Engineer: The target is a Sel1 repeat family protein from Mitsuokella: MHGSVLAGALLNRGINSYKAGHYEAALHDLFIADKQGHMKAARYIGLCYENGYGVKKDVKKAAEWFHKAASRGDETKNAPKPSPRANA

The starting antibody Fv, with heavy (HC) and light (LC) chains each numbered sequentially: VH: QVQLQESGGGLVNLGGSMTLSCVASGFTDDDYVMSWVRQTPEKTLELVAAINNNGEKTYYPDTLKGRVTISRDNAKKTLYLQMSSLNFEDTALYYCARISLENFYIDYWGQGTTVTVSS VL: DIELTQSPPSLPVSLGDQVSISCRSSQSLVDSNGYTYLHWYLQKPGQSPKLVIYKISNRASGVPDRFSGSGSGTDFTLKISRVAAEDLGLYFCSQTTSEPLTFGSGTKLEIK

Predicted complex (target, then binder):
């Protein structure tokens, strides 16, 4: 799957979940979007590992994911950090 | 109880224009790709247009580019298809179709609205 | 665009028969991450299409276990082990692996 409409929709949902602090839902979408080659997904996954969002914090894995994002030419390197946790 | 209801079809002259609408009910959110799929008199199914969940990305077949436009109004739960420069090959049953982001299949189809292009 | 060719185009049957419908893709439907988005729909007479099988072999909710799907790469099969009257209609395979999504040429399952 590398059509911009389908992969783009999944990425959008993942990013919105990330911004809302719903990190497990975000990672579900972001991993699928990454496996379909979407450039931005890897950066957000890296942020999750860097901060322990929805996964155990792992700075080595975060670096690997950020490297993957850079190798794809990800131009959105300044993705905003989400709220630490939604109180919902 | 997701439902999709198309409208706006009918008889249209060669070279004419028309707008189809699809009203959705039972959606809990907007996180779906919406599309128009048409079925020709020969029963062939083909994608006419697709639009992502926030409306920012669209797809049109090369043969339709320049004369069709898909749009969505998520507040009204309504999908639109504008068509212009209609030709006889556009005669078809037009379905509104929702594509799930979980497995990328069409999970709901409307009942369809018929467009007939006449001279 | 990926072409999907179904065979046979028409399949006359008696109720209770076991049948198979073939779908062949012009190129592999395995994406770069190993996912295969090949689906099957049934359009009963006078109705809209409805999902039967997704991702090769997964039955949609409410679809009886007499339906099964198989295949890989470019060659896929839908099997119905005991055709019932409610199974009659027009079958389409469809792929969403590559944009644009496309549909097969169709197979009409009908009584002899």
């Amino acid at each position: 799957m590398h059509g911009s409409v389908l992969a783009g929709a999944l990425l959008n949902r993942g990013i919105n979940s990330y911004k809302a602090g719903h990190y497990e839902a975000a990672l579900h979408d972001l991993f699928i979007a990454d496996k379909q080659g979407h450039m931005k997904a890897a950066r957000y996954i890296g942020l999750c590992y860097e901060n322990g969002y929805g996964v155990k914090k792992d700075v080595k894995k975060a670096a690997e994911w950020f490297h993957k994002a850079a190798s794809r030419g990800d131009e959105t390197k300044n993705a905003p950090k989400p709220s630490p946790r939604a109180n919902a | 109880q997701v439902q999709l209801q198309e409208s706006g079809g009918g008889l249209v002259n060669l070279g004419g224009s028309m707008t189809l609408s699809c009203v959705a009910s039972g959606f809990t959110d907007d996180d779906y790709v919406m599309s128009w799929v048409r079925q020709t008199p020969e029963k062939t199914l083909e994608l006419v247009a697709a639009i992502n969940n926030n409306g920012e990305k669209t797809y049109y077949p090369d043969t339709l580019k320049g004369r069709v436009t898909i749009s969505r109004d998520n507040a009204k739960k309504t999908l639109y298809l504008q068509m212009s420069s209609l030709n006889f090959e556009d005669t078809a049953l037009y379905y509104c179709a929702r594509i799930s982001l979980e497995n990328f299949y069409i999970d709901y189809w409307g009942q369809g609205t018929t467009v007939t292009v006449s001279s | 665009d990926i072409e999907l060719t179904q065979s046979p185009p028409s399949l006359p049957v008696s109720l209770g028969d076991q049948v198979s419908i073939s779908c062949r893709s012009s190129q592999s439907l395995v994406d770069s991450n190993g996912y295969t988005y090949l689906h099957w729909y049934l359009q009963k007479p006078g109705q809209s299409p409805k999902l039967v099988i997704y991702k090769i072999s997964n039955r949609a909710s409410g679809v009886p276990d007499r339906f099964s799907g198989s295949g890989s790469g470019t060659d896929f099969t839908l099997k119905i082990s005991r055709v019932a009257a409610e199974d009659l209609g027009l079958y389409f395979c469809s792929q969403t692996t590559s944009e644009p999504l496309t549909f097969g040429s169709g197979t009409k399952l009908e009584i002899k």

Analyst: All structures and binding changes here are computed, with none confirmed by measurement.

Engineer: Does LC T97S+E99D undermine what the parent does well?

Analyst: Yes, predicted binding falls. LC Glu99 hydrogen-bonds to the backbone of target Val5, while the shorter aspartate bonds to target Ser4 instead, suggesting that reach matters. Neither residue at LC 97 makes steady contact.

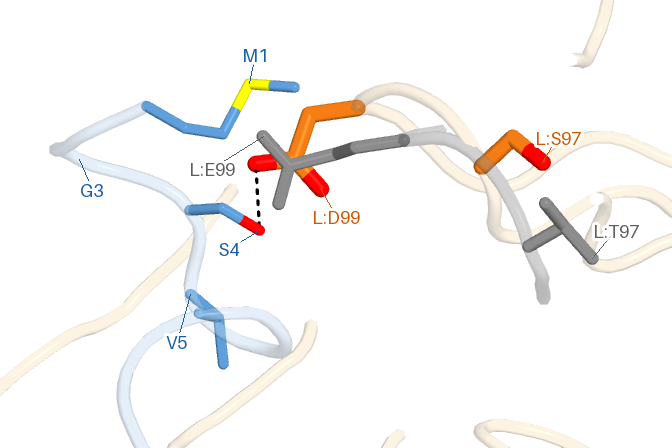
LC T97S+E99D near target Ser4 and Val5, with old side chains gray, new ones orange and the target blue. Here and below, any dashes link polar atoms that lie close in one sampled model; the text follows the consensus of the predictions, so the two can differ.

Engineer: Is HC E102Q + LC N33Y a better binder?

Analyst: No, it is predicted to be poorer, with no reliable pose. Neutral glutamine cannot keep HC Glu102's salt bridge to target Arg13, and tyrosine may crowd target Lys35, where LC Asn33 rests.

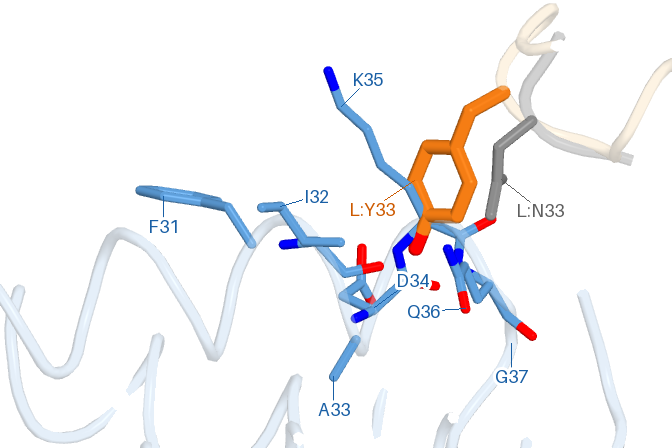
LC N33Y, overlaid on the parent's pose, near target Lys35 and Gln36.

Engineer: Is HC N54D + LC Y37W an upgrade or a downgrade?

Analyst: A large predicted downgrade, without a dependable pose. HC Asn54 only grazes target Asn12 and LC Tyr37 has no stable contact, so the contacts leave this unexplained.

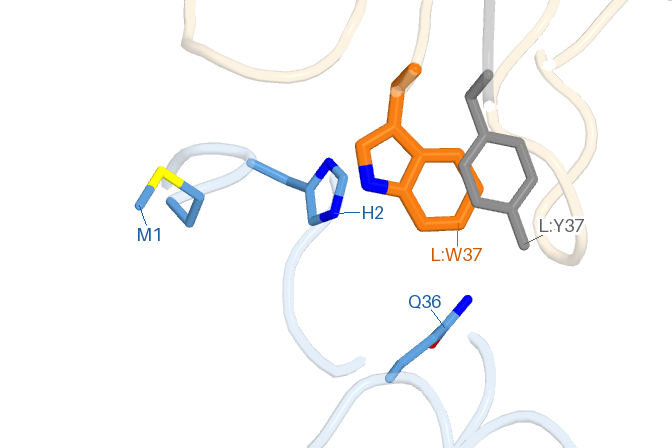
LC Y37W with target Met1, His2 and Gln36.

Engineer: Does HC D31L+F104D bind less well?

Analyst: Yes, far less well in the prediction, and its placement is uncertain. Leucine removes HC Asp31's negative charge beside target Arg13. Aspartate puts a charge where HC Phe104 meets target Leu6 and Leu10, probably a poor match for those hydrophobic side chains.

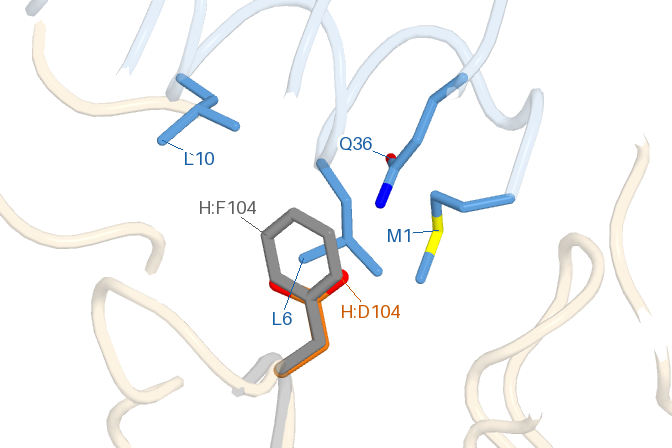
HC F104D, overlaid on the parent's pose, near target Leu6 and Leu10.

Engineer: Is binding preserved with HC V33W+N53Q?

Analyst: No, predicted binding drops sharply and no clear pose emerges. Tryptophan may not fit where HC Val33 sits against target Val5 and Leu6. The longer glutamine could also disrupt HC Asn53's hydrogen bonds to target Asn12 and the Ala9 backbone.

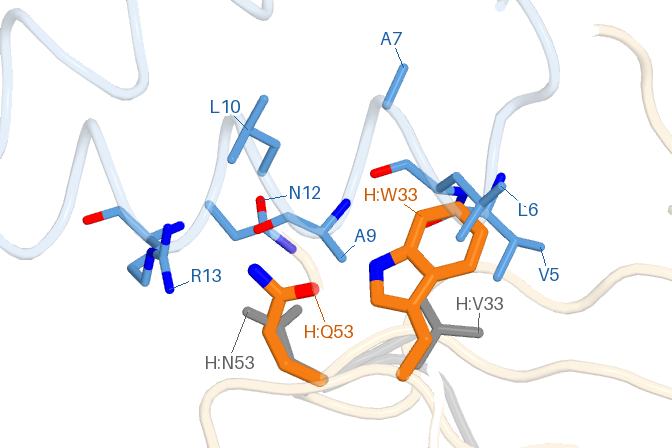
HC V33W+N53Q, overlaid on the parent's pose, near target Val5, Leu6, Ala9 and Asn12.

Engineer: If HC T58I + LC S32G were the only difference, would binding stay the same?

Analyst: Yes, about the same is predicted, so the parent stays. Before and after, HC 58 merely brushes target Val5 and LC 32 brushes target Lys35, so little seems at stake.

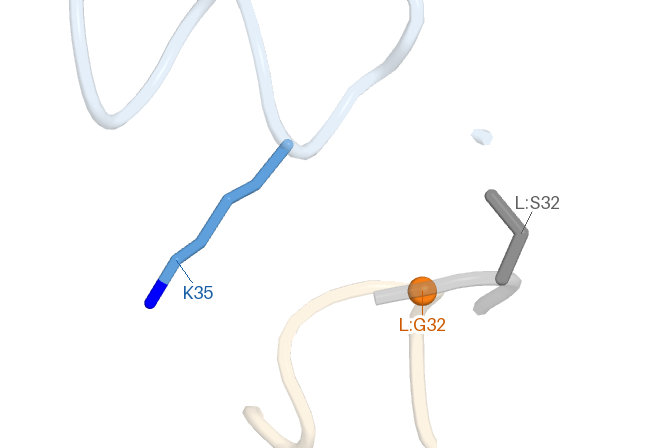
LC S32G beside target Lys35.

Engineer: Does HC E56D + LC D31H undermine the parent?

Analyst: No, predicted binding improves, and this becomes the parent. Neither new residue holds a contact, and LC Asp31 only skimmed target Gln36, so the effect looks indirect. HC Leu101 gains a backbone hydrogen bond to target Gln36, and HC Glu102 meets target Ile32 while nearing the like-charged Asp29. HC Asn53 loses target Asn12, HC Phe104 loses target Leu10, and LC Asn33 loses target Lys35.

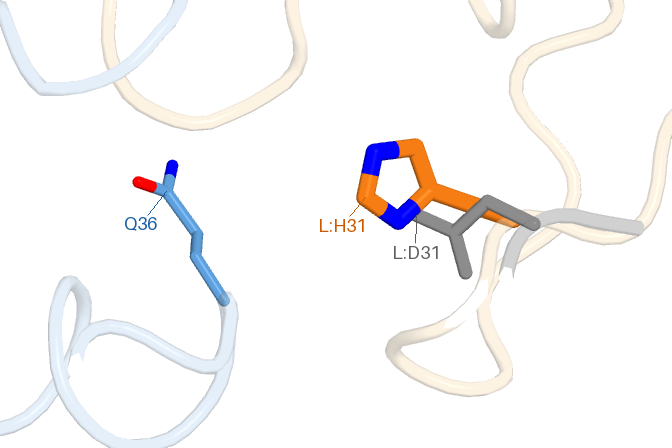
LC D31H near target Gln36, with the old binder overlaid on the new pose.

Engineer: Is HC N52I+L101Y the better binder?

Analyst: No, it is predicted to be much poorer, with an unresolved pose. HC Asn52 lies against target Val5, and HC Leu101 against target Ala9, Leu10 and Arg13. Branched isoleucine or bulky tyrosine may spoil that fit.

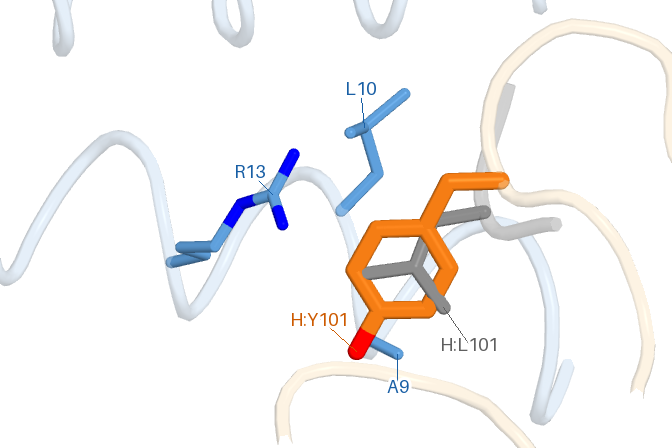
HC L101Y near target Ala9, Leu10 and Arg13.

Engineer: Is HC S100Y+F104L an upgrade or a downgrade?

Analyst: A predicted upgrade, and it is carried forward. HC 100 makes no steady contact either way, and leucine gives up HC Phe104's contact with target Leu6. Elsewhere, HC Asn54 gains a hydrogen bond to target Asn16, LC Thr96 meets target Leu6 and LC Glu99 settles against target Val5, though LC Tyr35 leaves target Lys35. The heavy chain's CDR3 loop may be reseating the interface.

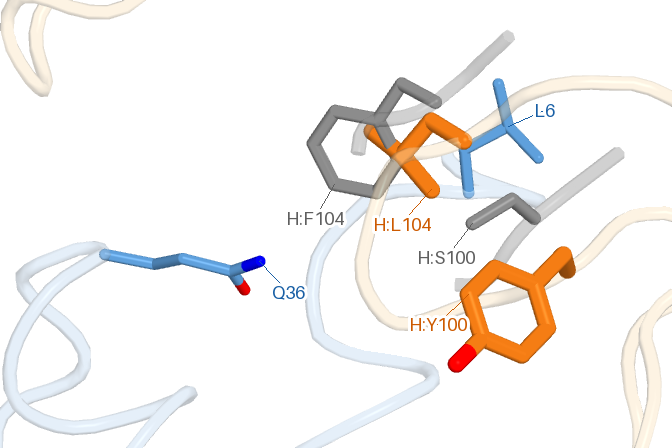
HC S100Y+F104L with target Leu6 and Gln36.

Engineer: Does HC A50Y+I51W bind less well?

Analyst: Yes, predicted binding is far weaker. Both original residues graze target Val5. HC Tyr50 now presses on target Val5 and Leu6, and HC Tyr59 on Val5, while HC Trp51 holds no contact. HC Asn53 loses its bond to the target Ala9 backbone, so the added bulk may distort CDR2.

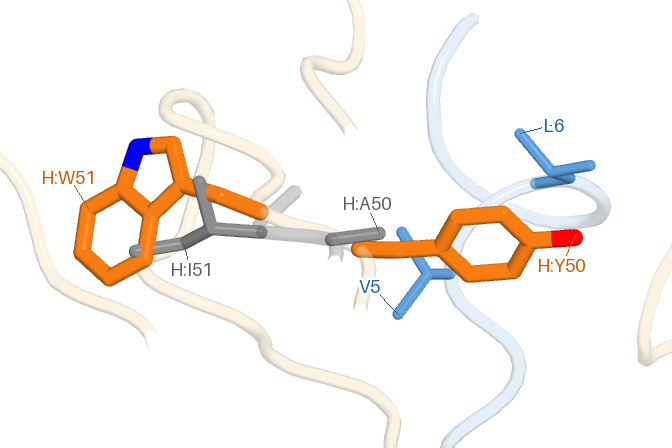
HC A50Y+I51W near target Val5 and Leu6.

Engineer: Is binding preserved with HC I51D+T58L?

Analyst: No, a large loss is predicted, with no trustworthy pose. Both parent residues only skim the target around Val5. HC 51 usually faces the antibody's core, where a charge could unsettle the loop.

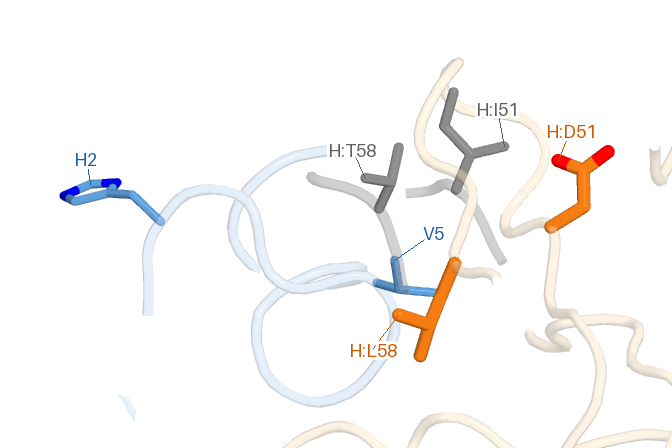
HC I51D+T58L near target His2 and Val5.

Engineer: With only HC N52L+N54K changed, would binding stay the same?

Analyst: No, it is expected to fall steeply, and the pose is uncertain. Leucine alters HC Asn52's fit against target Val5, and the long, charged lysine may forfeit HC Asn54's hydrogen bond to target Asn16.

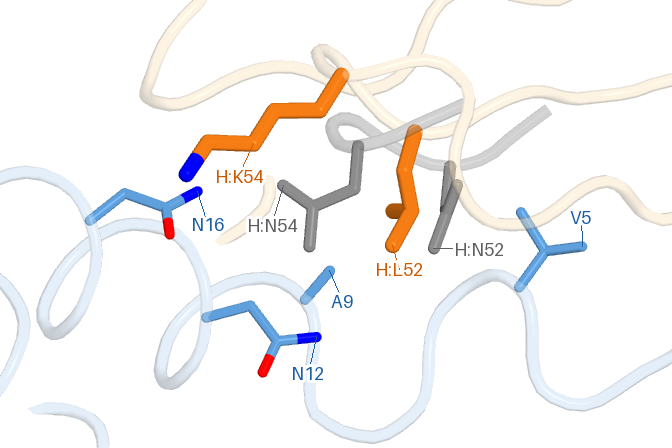
HC N52L+N54K, overlaid on the parent's pose, near target Val5 and Asn16.

Engineer: Does HC Y59D + LC T96I undermine the parent?

Analyst: Yes, modelled binding declines. HC 59 goes from brushing target Val5 to lying against target His2, which LC Pro100 also reaches. LC 96 keeps target Leu6, but LC Glu99 loses its bond to the target Ala7 backbone, which may outweigh the gains.

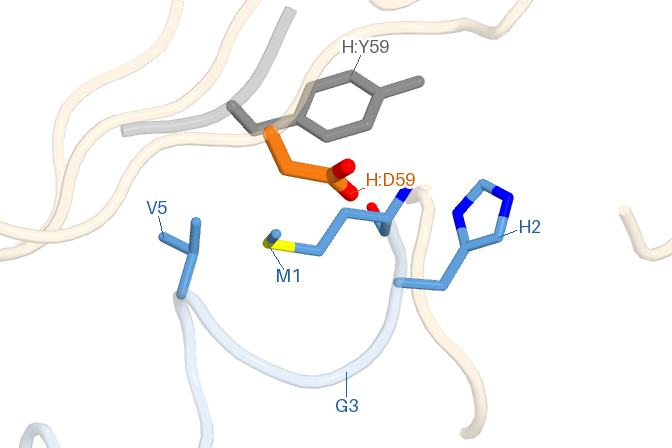
HC Y59D near target His2 and Val5.

Engineer: Is HC L101F + LC N33L a better binder?

Analyst: No, it is predicted to be far poorer and has no settled pose. A ring again replaces HC Leu101, perhaps too large against target Ala9, Leu10 and Arg13. LC 33 also loses its polar amide beside target Gln36.

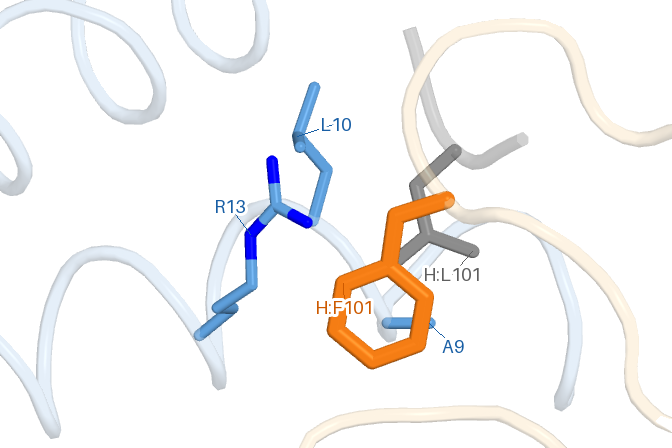
HC L101F near target Ala9, Leu10 and Arg13.

Engineer: Is HC D29F + LC E99D an upgrade or a downgrade?

Analyst: A predicted downgrade. HC 29 has no steady contact either way. LC Glu99 hydrogen-bonds to the backbone of target Val5, Leu6 and Ala7, but aspartate hardly reaches that stretch, again suggesting it is too short. HC Asn52, Asn53 and Asn54 also lose their holds on target Val5, Ala9 and Asn16, respectively.

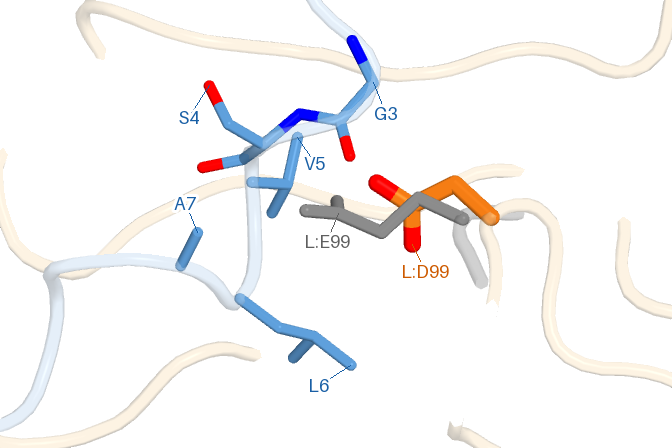
LC E99D beside target Gly3 through Ala7.

Engineer: Does HC D29F+I51L bind less well?

Analyst: No, it is predicted to bind better and becomes the parent. HC Phe29 still has no steady contact, HC Leu51 grazes target Val5 as isoleucine did, and LC Tyr35 regains target Lys35. The benefit looks indirect and cannot be assigned to either mutation. Since HC D29F appears here too, LC E99D is the likelier cause of the previous step's loss.

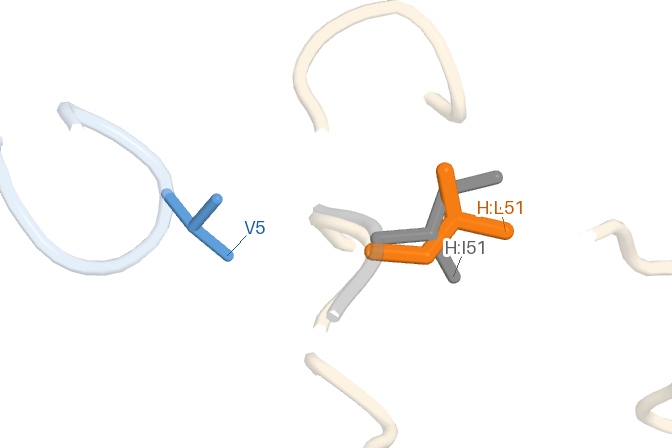
HC I51L near target Val5.

Engineer: Which design is best overall?

Analyst: This one, carrying HC D29F+I51L+E56D+S100Y+F104L and LC D31H. It is predicted to bind far better than the start, with a confidently modelled interface: VH: QVQLQESGGGLVNLGGSMTLSCVASGFTFDDYVMSWVRQTPEKTLELVAALNNNGDKTYYPDTLKGRVTISRDNAKKTLYLQMSSLNFEDTALYYCARIYLENLYIDYWGQGTTVTVSS VL: DIELTQSPPSLPVSLGDQVSISCRSSQSLVHSNGYTYLHWYLQKPGQSPKLVIYKISNRASGVPDRFSGSGSGTDFTLKISRVAAEDLGLYFCSQTTSEPLTFGSGTKLEIK

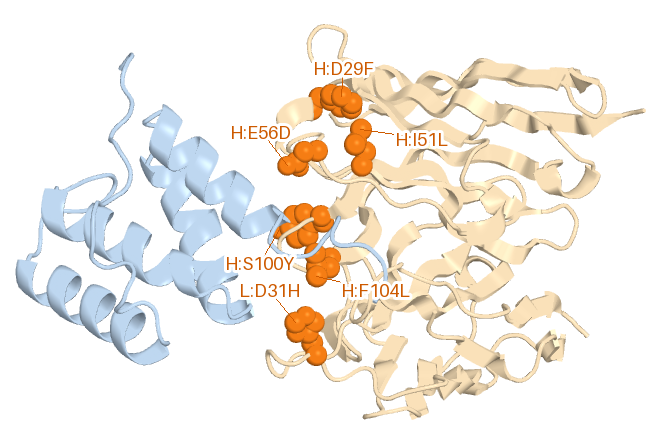
The final complex, with the target pale blue, the binder pale orange and mutated side chains as orange spheres.

Engineer: What does this target want from a binder?

Analyst: The predictions favor glutamate at LC 99, long enough to hydrogen-bond the backbone of target Val5 through Ala7. Target Leu6 suits the modest side chains of HC Val33, HC Ile99 and LC Thr96. Target Arg13 is met by acidic HC Asp31 and Glu102, with HC Leu101 covering it along with target Ala9 and Leu10.

Compact, polar asparagines are favored at HC 52, 53 and 54, facing target Val5, Ala9 and Asn16, and at LC 33, facing target Gln36.

The predictions lean against shortening LC 99, removing those acids, placing aromatic bulk at HC 33, 50, 51 or 101, and charging HC 51, 54 or 104. Mutations came in pairs, so these individual preferences remain inferences. Every predicted gain kept the main contact residues and changed positions that end up with little or no direct contact.